Sequence changes in a nanobody against a molybdopterin synthase sulfur carrier subunit

Target, the sulfur carrier subunit from a Gemmatimonadota bacterium (possibly one domain of it): MSLRVQTLLFAAYRDLAGTGSVEVDLRDGATVADLVSALRSRGGGFARLPEQPAVAVNHRYARPDRPLSAGDEVALIPPVAGG

Starting binder, a nanobody of 113 residues: QVQLQESGGGLVQAGGSLRLSCAASGNIRSFNIMGWYRQAPGKEREFVAAIYGETDTIYADSVKGRFTISRDNAKNTVYLQMNSLKPEDTAVYYCASLLRDYWGQGTQVTVSS

Structure prediction before any mutation:
Amino acid sequence: MSLRVQTLLFAAYRDLAGTGSVEVDLRDGATVADLVSALRSRGGGFARLPEQPAVAVNHRYARPDRPLSAGDEVALIPPVAGG
Amino acid sequence: QVQLQESGGGLVQAGGSLRLSCAASGNIRSFNIMGWYRQAPGKEREFVAAIYGETDTIYADSVKGRFTISRDNAKNTVYLQMNSLKPEDTAVYYCASLLRDYWGQGTQVTVSS
């Protein structure tokens, strides 16, 4: 069984990944941490994403151990003043 | 308490343009990420566009190059300029604050062929 989540990538994360939005397929029971790991495993610019970025799920900040559900929207939030 | 109210929807022929507005009431200064979503009949709500800060924007692939999100913080308003509209763009469009989870009630956009 699997689930698909949409991931939004802002600012420097969009520039690294080459896209502002990507859909990621994950196993049932996958967490935010698993999503970040799956993104980085895509290689190229995705591998340069941080291992523990700030993450929002369905418009609220989430911890790395939060389980994901099909249809969830995830956003990786870069530091505001980092640029 | 903040409320978001969309306006600017309507009926337009394919190839036409509309500009949606999302006005916020209350104190909106903490809304760093604002976005537009849409939901067609019988389908799940989908992401359309978001603006991070004042100028950093992202778009769903289906609207890239045709839609432009912007904001005017002095007016507490977010805009979605929709050009080259297609029947597939027909939906109720919602304004949302992404990190505070506020949603508008939606505005209908209907694109006829």

The site combined a largely nonpolar patch on the target (strand residue L8 and loop residues F10, A11, I77 and P78) with more polar groups, including R14 on a helix, E73 on a strand, and H59 and Y61 in a loop. The starting binder gathered I33 from CDR1 and A50, Y52 and I58 from CDR2 around the target's F10, while its CDR3 lay against the H59 loop. The binder's framework also took part: F47 packed on the target's L8, W103 rested on H59, and Y37 hydrogen-bonded to H59 and E73. Numbering ran sequentially along each chain and followed no antibody scheme.

All structures and all effects of mutations came from computational prediction, and none was measured. Each step mutated the template, meaning the best binder up to that point, and was compared with it.

Step 1 was I58N/D101Q, and owing to this pair the modelled complex weakened greatly. The binder's I58, in CDR2, had packed on the target's L8, F10 and G20, while D101, in CDR3, had lain against H59 and formed a salt bridge with R60. The variant could not be placed on the target with confidence, so its contacts were unknown. It put a polar amide at a nonpolar contact and also removed a charge, and this step could not separate the two effects.

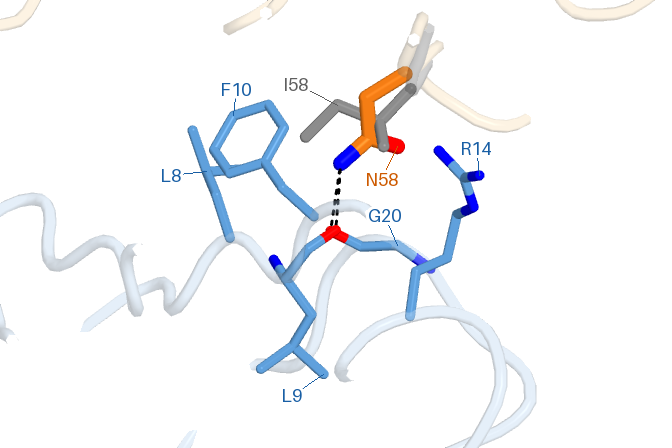
I58N, with the old side chain in gray, the new one in orange, and target residues L8, L9, F10, R14 and G20 in blue. Dashes in these pictures mark polar contacts in a single prediction; only those that persist from model to model count as bonds in the text.

Step 2 tested L98T, for which predicted affinity fell far below the template's. L98, in CDR3, had packed against the target's H59, and the threonine variant gave no dependable structure of the complex. Threonine is shorter, more polar and branched close to the backbone, so it may have been unable to cover the histidine ring as leucine had.

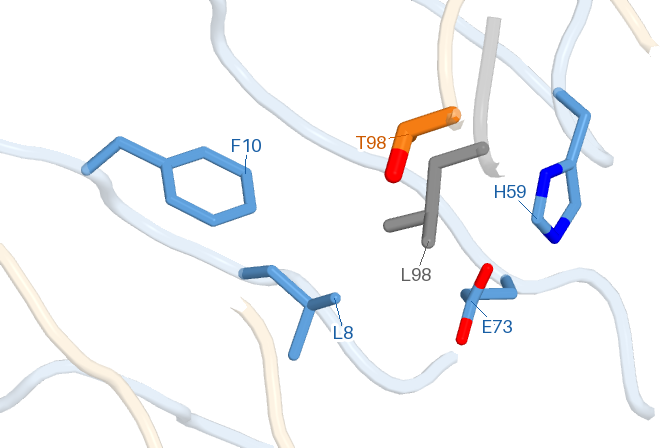
L98T, shown with target residues L8, F10, H59 and E73.

In step 3, the model estimated that I58L diminished binding. The isoleucine's packing on the target's L8, F10 and G20 gave way to an uncertain binding arrangement. Leucine has the same size and much the same hydrophobicity but branches one carbon farther out, which suggested that shape mattered at this position as well as nonpolar character.

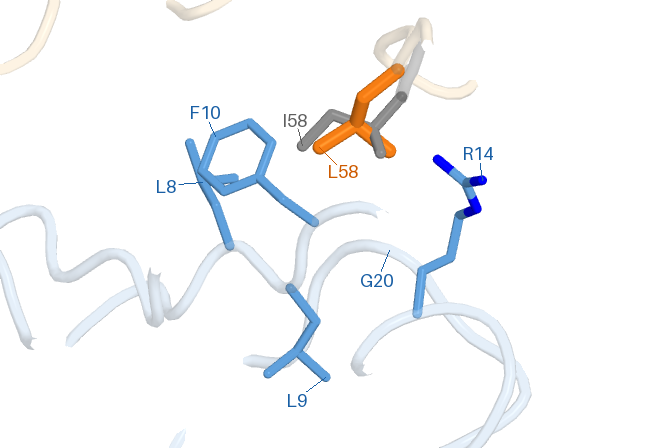
I58L, shown with target residues L8, L9, F10, R14 and G20.

The N32L/T57S variant of step 4 was predicted to bind more strongly. In CDR1, N32 had only grazed the target's V80, whereas L32 packed against it. In CDR2, S57 kept the hydrogen bond that T57 had made to the target's R14, as expected for a bond made through the binder's backbone. The new contact between leucine and valine was a plausible source of the gain, although neither mutation was tested alone. Both were carried into the template.

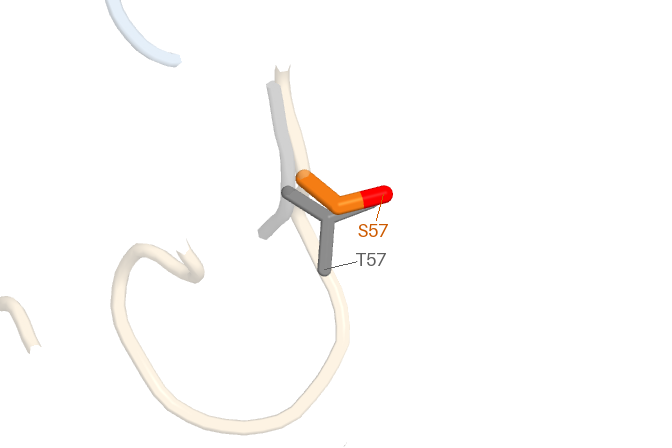
T57S, with no target residue near enough to be drawn.

Step 5, I33Q, was classed by the prediction as strongly affinity-reducing. The binder's I33, in CDR1, had packed on the target's F10, and with glutamine there the model found no convincing way to dock the binder. An amide gives up favorable contacts with water when it is buried, and a phenyl ring probably offered little in return.

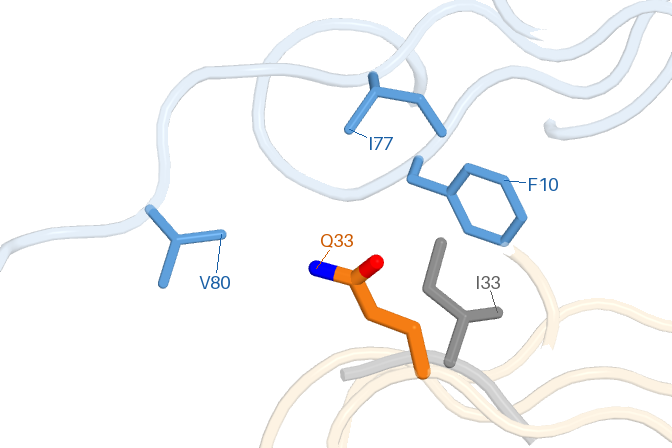
I33Q, shown with target residues F10, I77 and V80.

Step 6 introduced I33N, and the computed complex became much weaker. Again the isoleucine's contact with the target's F10 was replaced by a structure too uncertain to read. Asparagine is closer than glutamine to isoleucine in length, so excess length alone was an unlikely explanation for both results, and the polarity that the two amides share was a better one.

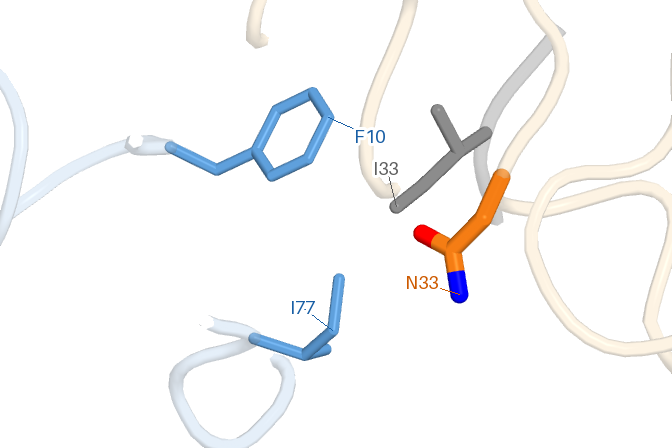
I33N, shown with target residues F10 and I77.

Step 7 put Y52F on the binder, and predicted affinity rose relative to the template. Y52, in CDR2, had packed on the target's F10, A11 and P78. F52 kept those contacts and also reached V80. The tyrosine had hydrogen-bonded to the backbone of P78 in the starting complex, but that bond was already absent from the template. Removing the hydroxyl may therefore have cost little and let the ring settle among its nonpolar neighbors. Y52F joined the template.

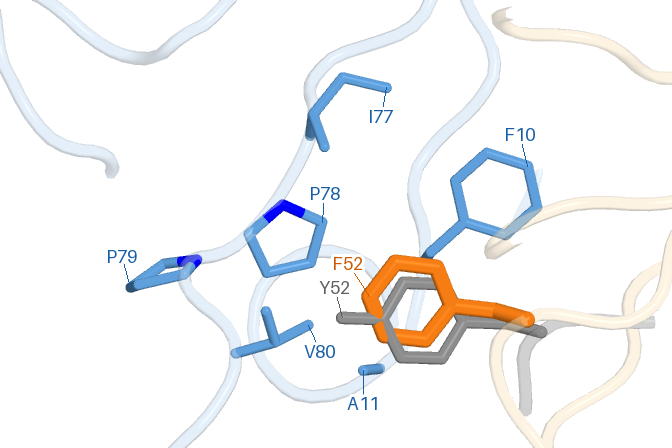
Y52F, shown with target residues F10, A11, I77, P78, P79 and V80.

For step 8, the model estimated that I33W sharply diminished binding. Where isoleucine had packed on the target's F10, tryptophan left the binder's placement unresolved. Its large, rigid ring system was probably too much for the space. Taken with the two amides, this suggested that position 33 needed a side chain that was both nonpolar and compact.

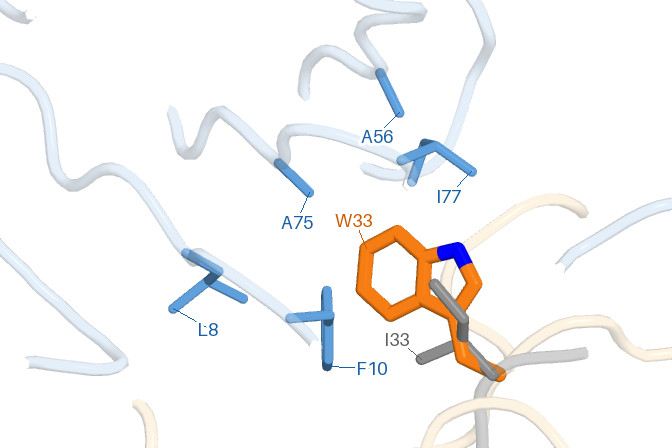
I33W, shown with target residues L8, F10, A56, A75 and I77.

The L99M variant of step 9 was expected to bind much less strongly. L99, in CDR3, had packed on the target's Y61 and I77. M99 kept both contacts and added the target's A56, and the backbone of the binder's L98 gained a hydrogen bond to H59. These contacts did not explain the loss. A flexible, unbranched methionine may have fitted less snugly than leucine, but in any case extra contacts had not meant a better prediction.

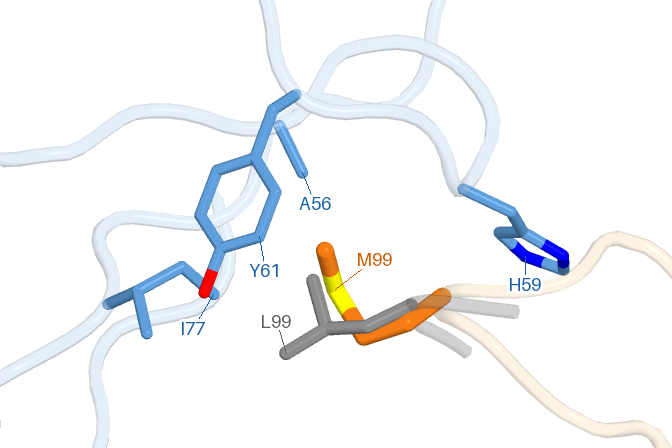
L99M, shown with target residues A56, H59, Y61 and I77.

Step 10, D56Y, fell in the strongly affinity-reducing class of predictions. The binder's D56, in CDR2, had packed on the target's A11, hydrogen-bonded to its backbone and formed a salt bridge with R14. Y56 kept only the packing, and the neighboring S57 lost its backbone hydrogen bond to R14. A new hydrogen bond from the binder's D101 to H59 did not compensate. The short carboxylate seemed to have secured this part of CDR2 in a way that a bulky, neutral ring could not.

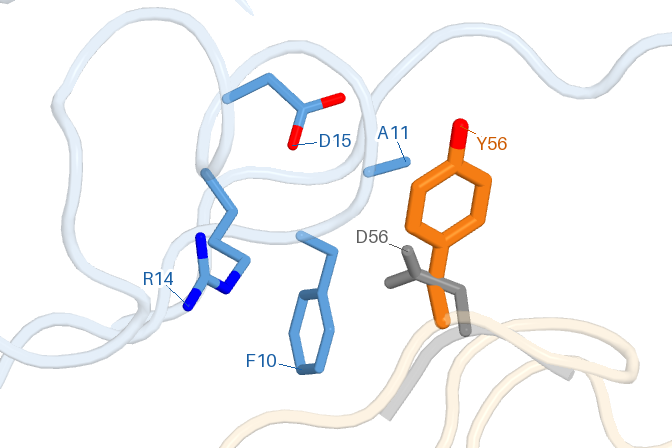
D56Y, shown with target residues F10, A11, R14 and D15.

With D101S in step 11, the modelled complex stayed about as strong as before. D101 had packed on the target's H59 and paired with R60, whereas S101 only brushed them. The salt bridge thus appeared dispensable, perhaps because water competes well for charged groups at a protein surface. This also cast more suspicion on I58N in step 1, although D101Q itself was never tested alone. The template kept D101.

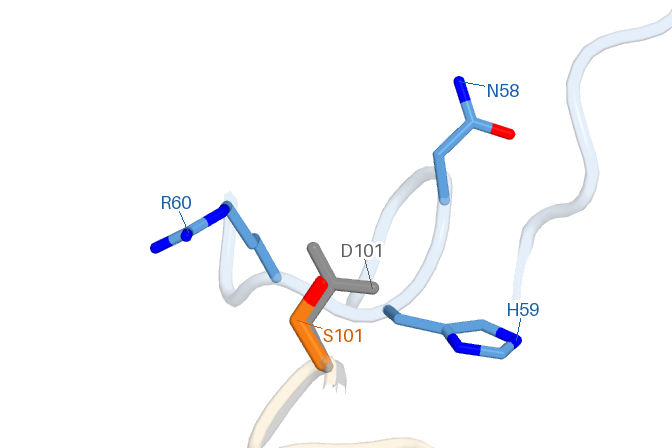
D101S, shown with target residues N58, H59 and R60.

Step 12 placed D56V on the binder, and predicted affinity dropped steeply. No reliable arrangement of the complex emerged. Valine is near aspartate in size but can neither pair with the target's R14 nor hydrogen-bond through its side chain to the backbone of A11. Since a small replacement fared poorly, as the large one had, loss of the carboxylate was a likelier cause than bulk alone.

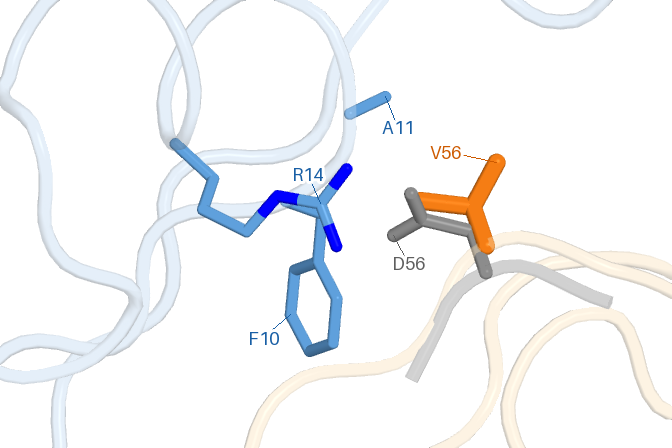
D56V, shown with target residues F10, A11 and R14.

In step 13, the model estimated that L99E greatly reduced binding. E99 still packed on the target's Y61 but lost the leucine's contact with I77. Meanwhile the backbones of the binder's S97, R100 and D101 gained hydrogen bonds to H59, which suggested that CDR3 had shifted. A charge was probably a poor match for the surface beside I77. With methionine also disfavored, the position seemed to depend on leucine's shape as well as its hydrophobicity.

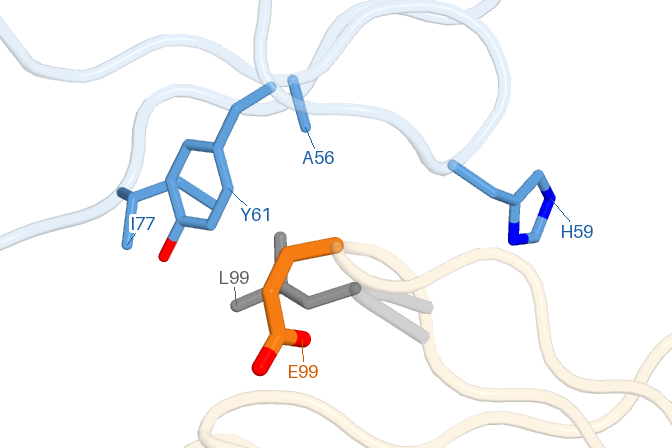
L99E, shown with target residues A56, H59, Y61 and I77.

The A50S/D56T variant of step 14 was predicted to bind far less strongly. The binder's A50 had packed on the target's F10, and D56 had engaged A11 and R14, but the variant's position on the target was too uncertain to assign contacts. Serine brought a hydroxyl to a nonpolar contact, and threonine removed the charge that had faced R14. The earlier results at position 56 made D56T a sufficient suspect, so the effect of A50S remained unknown.

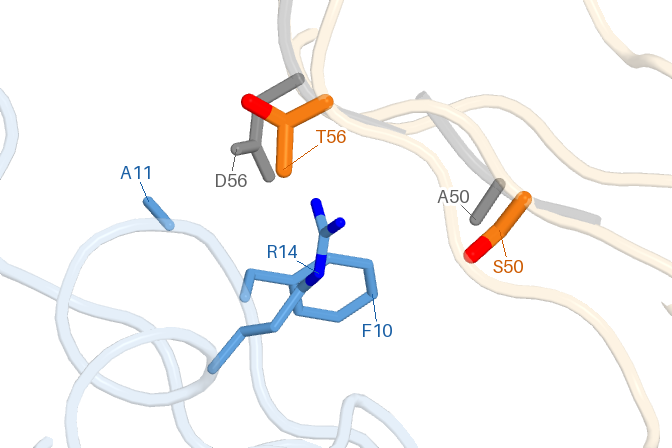
D56T and A50S, shown with target residues F10, A11 and R14.

Step 15, E54T, was classed as roughly affinity-neutral in the prediction. Although position 54 lay in CDR2, neither glutamate nor threonine made a lasting contact with the target, which was consistent with the small effect. The template retained E54.

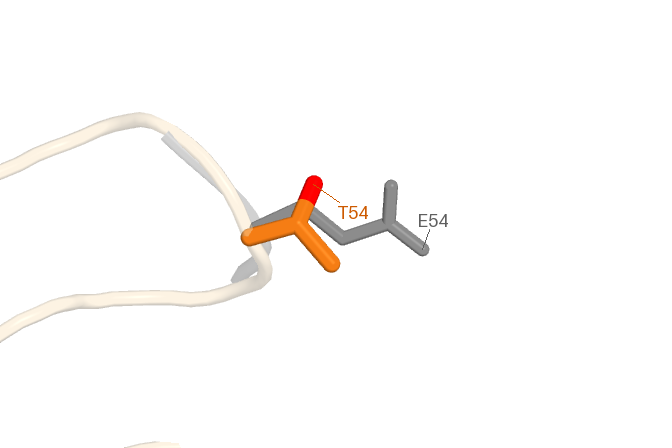
E54T, with no target residue within drawing distance.

Owing to D101G in step 16, the modelled complex strengthened. The aspartate's salt bridge with the target's R60 disappeared, and its packing on H59 dwindled to a light touch. Elsewhere, the binder's F52 stopped packing on A11. The contacts therefore did not account for the gain. Serine had also shed the charge without improving matters, so glycine's backbone freedom or lack of a side chain may have helped CDR3 to settle. D101G was carried forward.

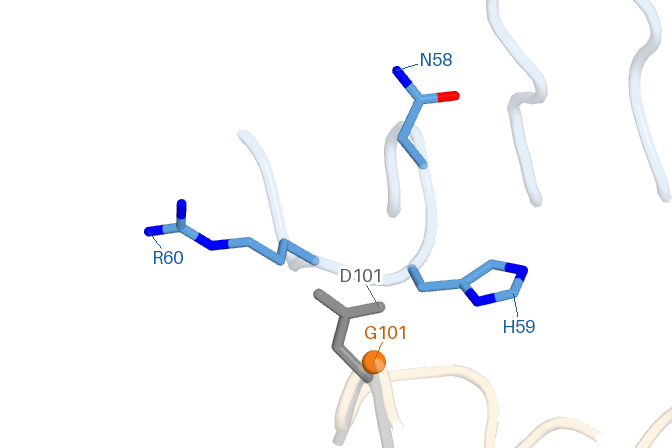
D101G, shown with target residues N58, H59 and R60.

Step 17 tested L32M/I58Y, with a predicted affinity far below the template's. L32 had packed on the target's V80, and I58 by then lay against R14 as well as L8, F10 and G20. The model could not settle on a trustworthy complex for the variant. Tyrosine may have crowded a position where even leucine had been disfavored, but a cost from L32M could not be excluded. Neither mutation was kept.

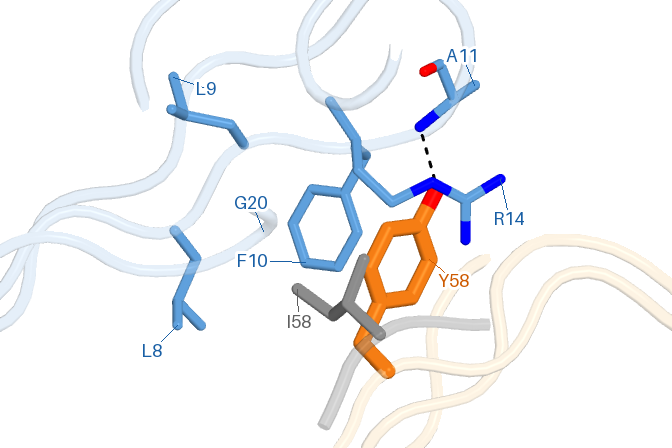
I58Y, shown with target residues L8, L9, F10, A11, R14 and G20.

The best design overall was the template from step 16, carrying N32L/Y52F/T57S/D101G. It was predicted to bind far better than the starting nanobody, although confidence in its modelled interface was only moderate.

Final binder: QVQLQESGGGLVQAGGSLRLSCAASGNIRSFLIMGWYRQAPGKEREFVAAIFGETDSIYADSVKGRFTISRDNAKNTVYLQMNSLKPEDTAVYYCASLLRGYWGQGTQVTVSS

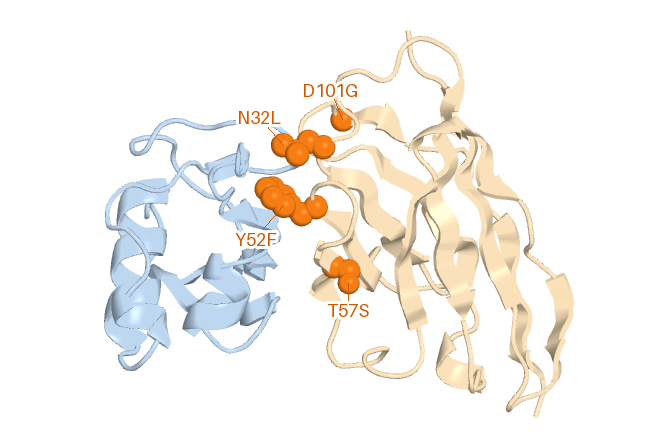
The whole final complex, with the target in pale blue, the binder in pale orange, and side chains that differ from the start as orange spheres.

For this target, the predictions favored a closely fitted nonpolar surface around F10, made of isoleucine at binder positions 33 and 58 and phenylalanine at 52, which also covered P78. The binder's A50 contributed to this surface but was never changed alone. Leucine at 32 reached the target's V80, with its benefit seen only alongside T57S. Next to this patch, the predictions favored aspartate at binder position 56, facing the target's R14 and the backbone of A11, while position 57 bonded to R14 through its backbone as either serine or threonine.

In CDR3, they favored leucine at 98 against the target's H59, leucine at 99 against Y61 and I77, and glycine at 101, with no need for a salt bridge to R60. The binder's framework residues Y37, F47 and W103 kept their contacts but went untested, and position 54 tolerated the one change tried. The changes to avoid, by these predictions, were amides or a bulky ring at 33, loss of the carboxylate at 56, threonine at 98 and a charge at 99. Even the conservative I58L and L99M were disfavored, so at those packing positions the shape of the side chain appeared to matter along with its hydrophobicity.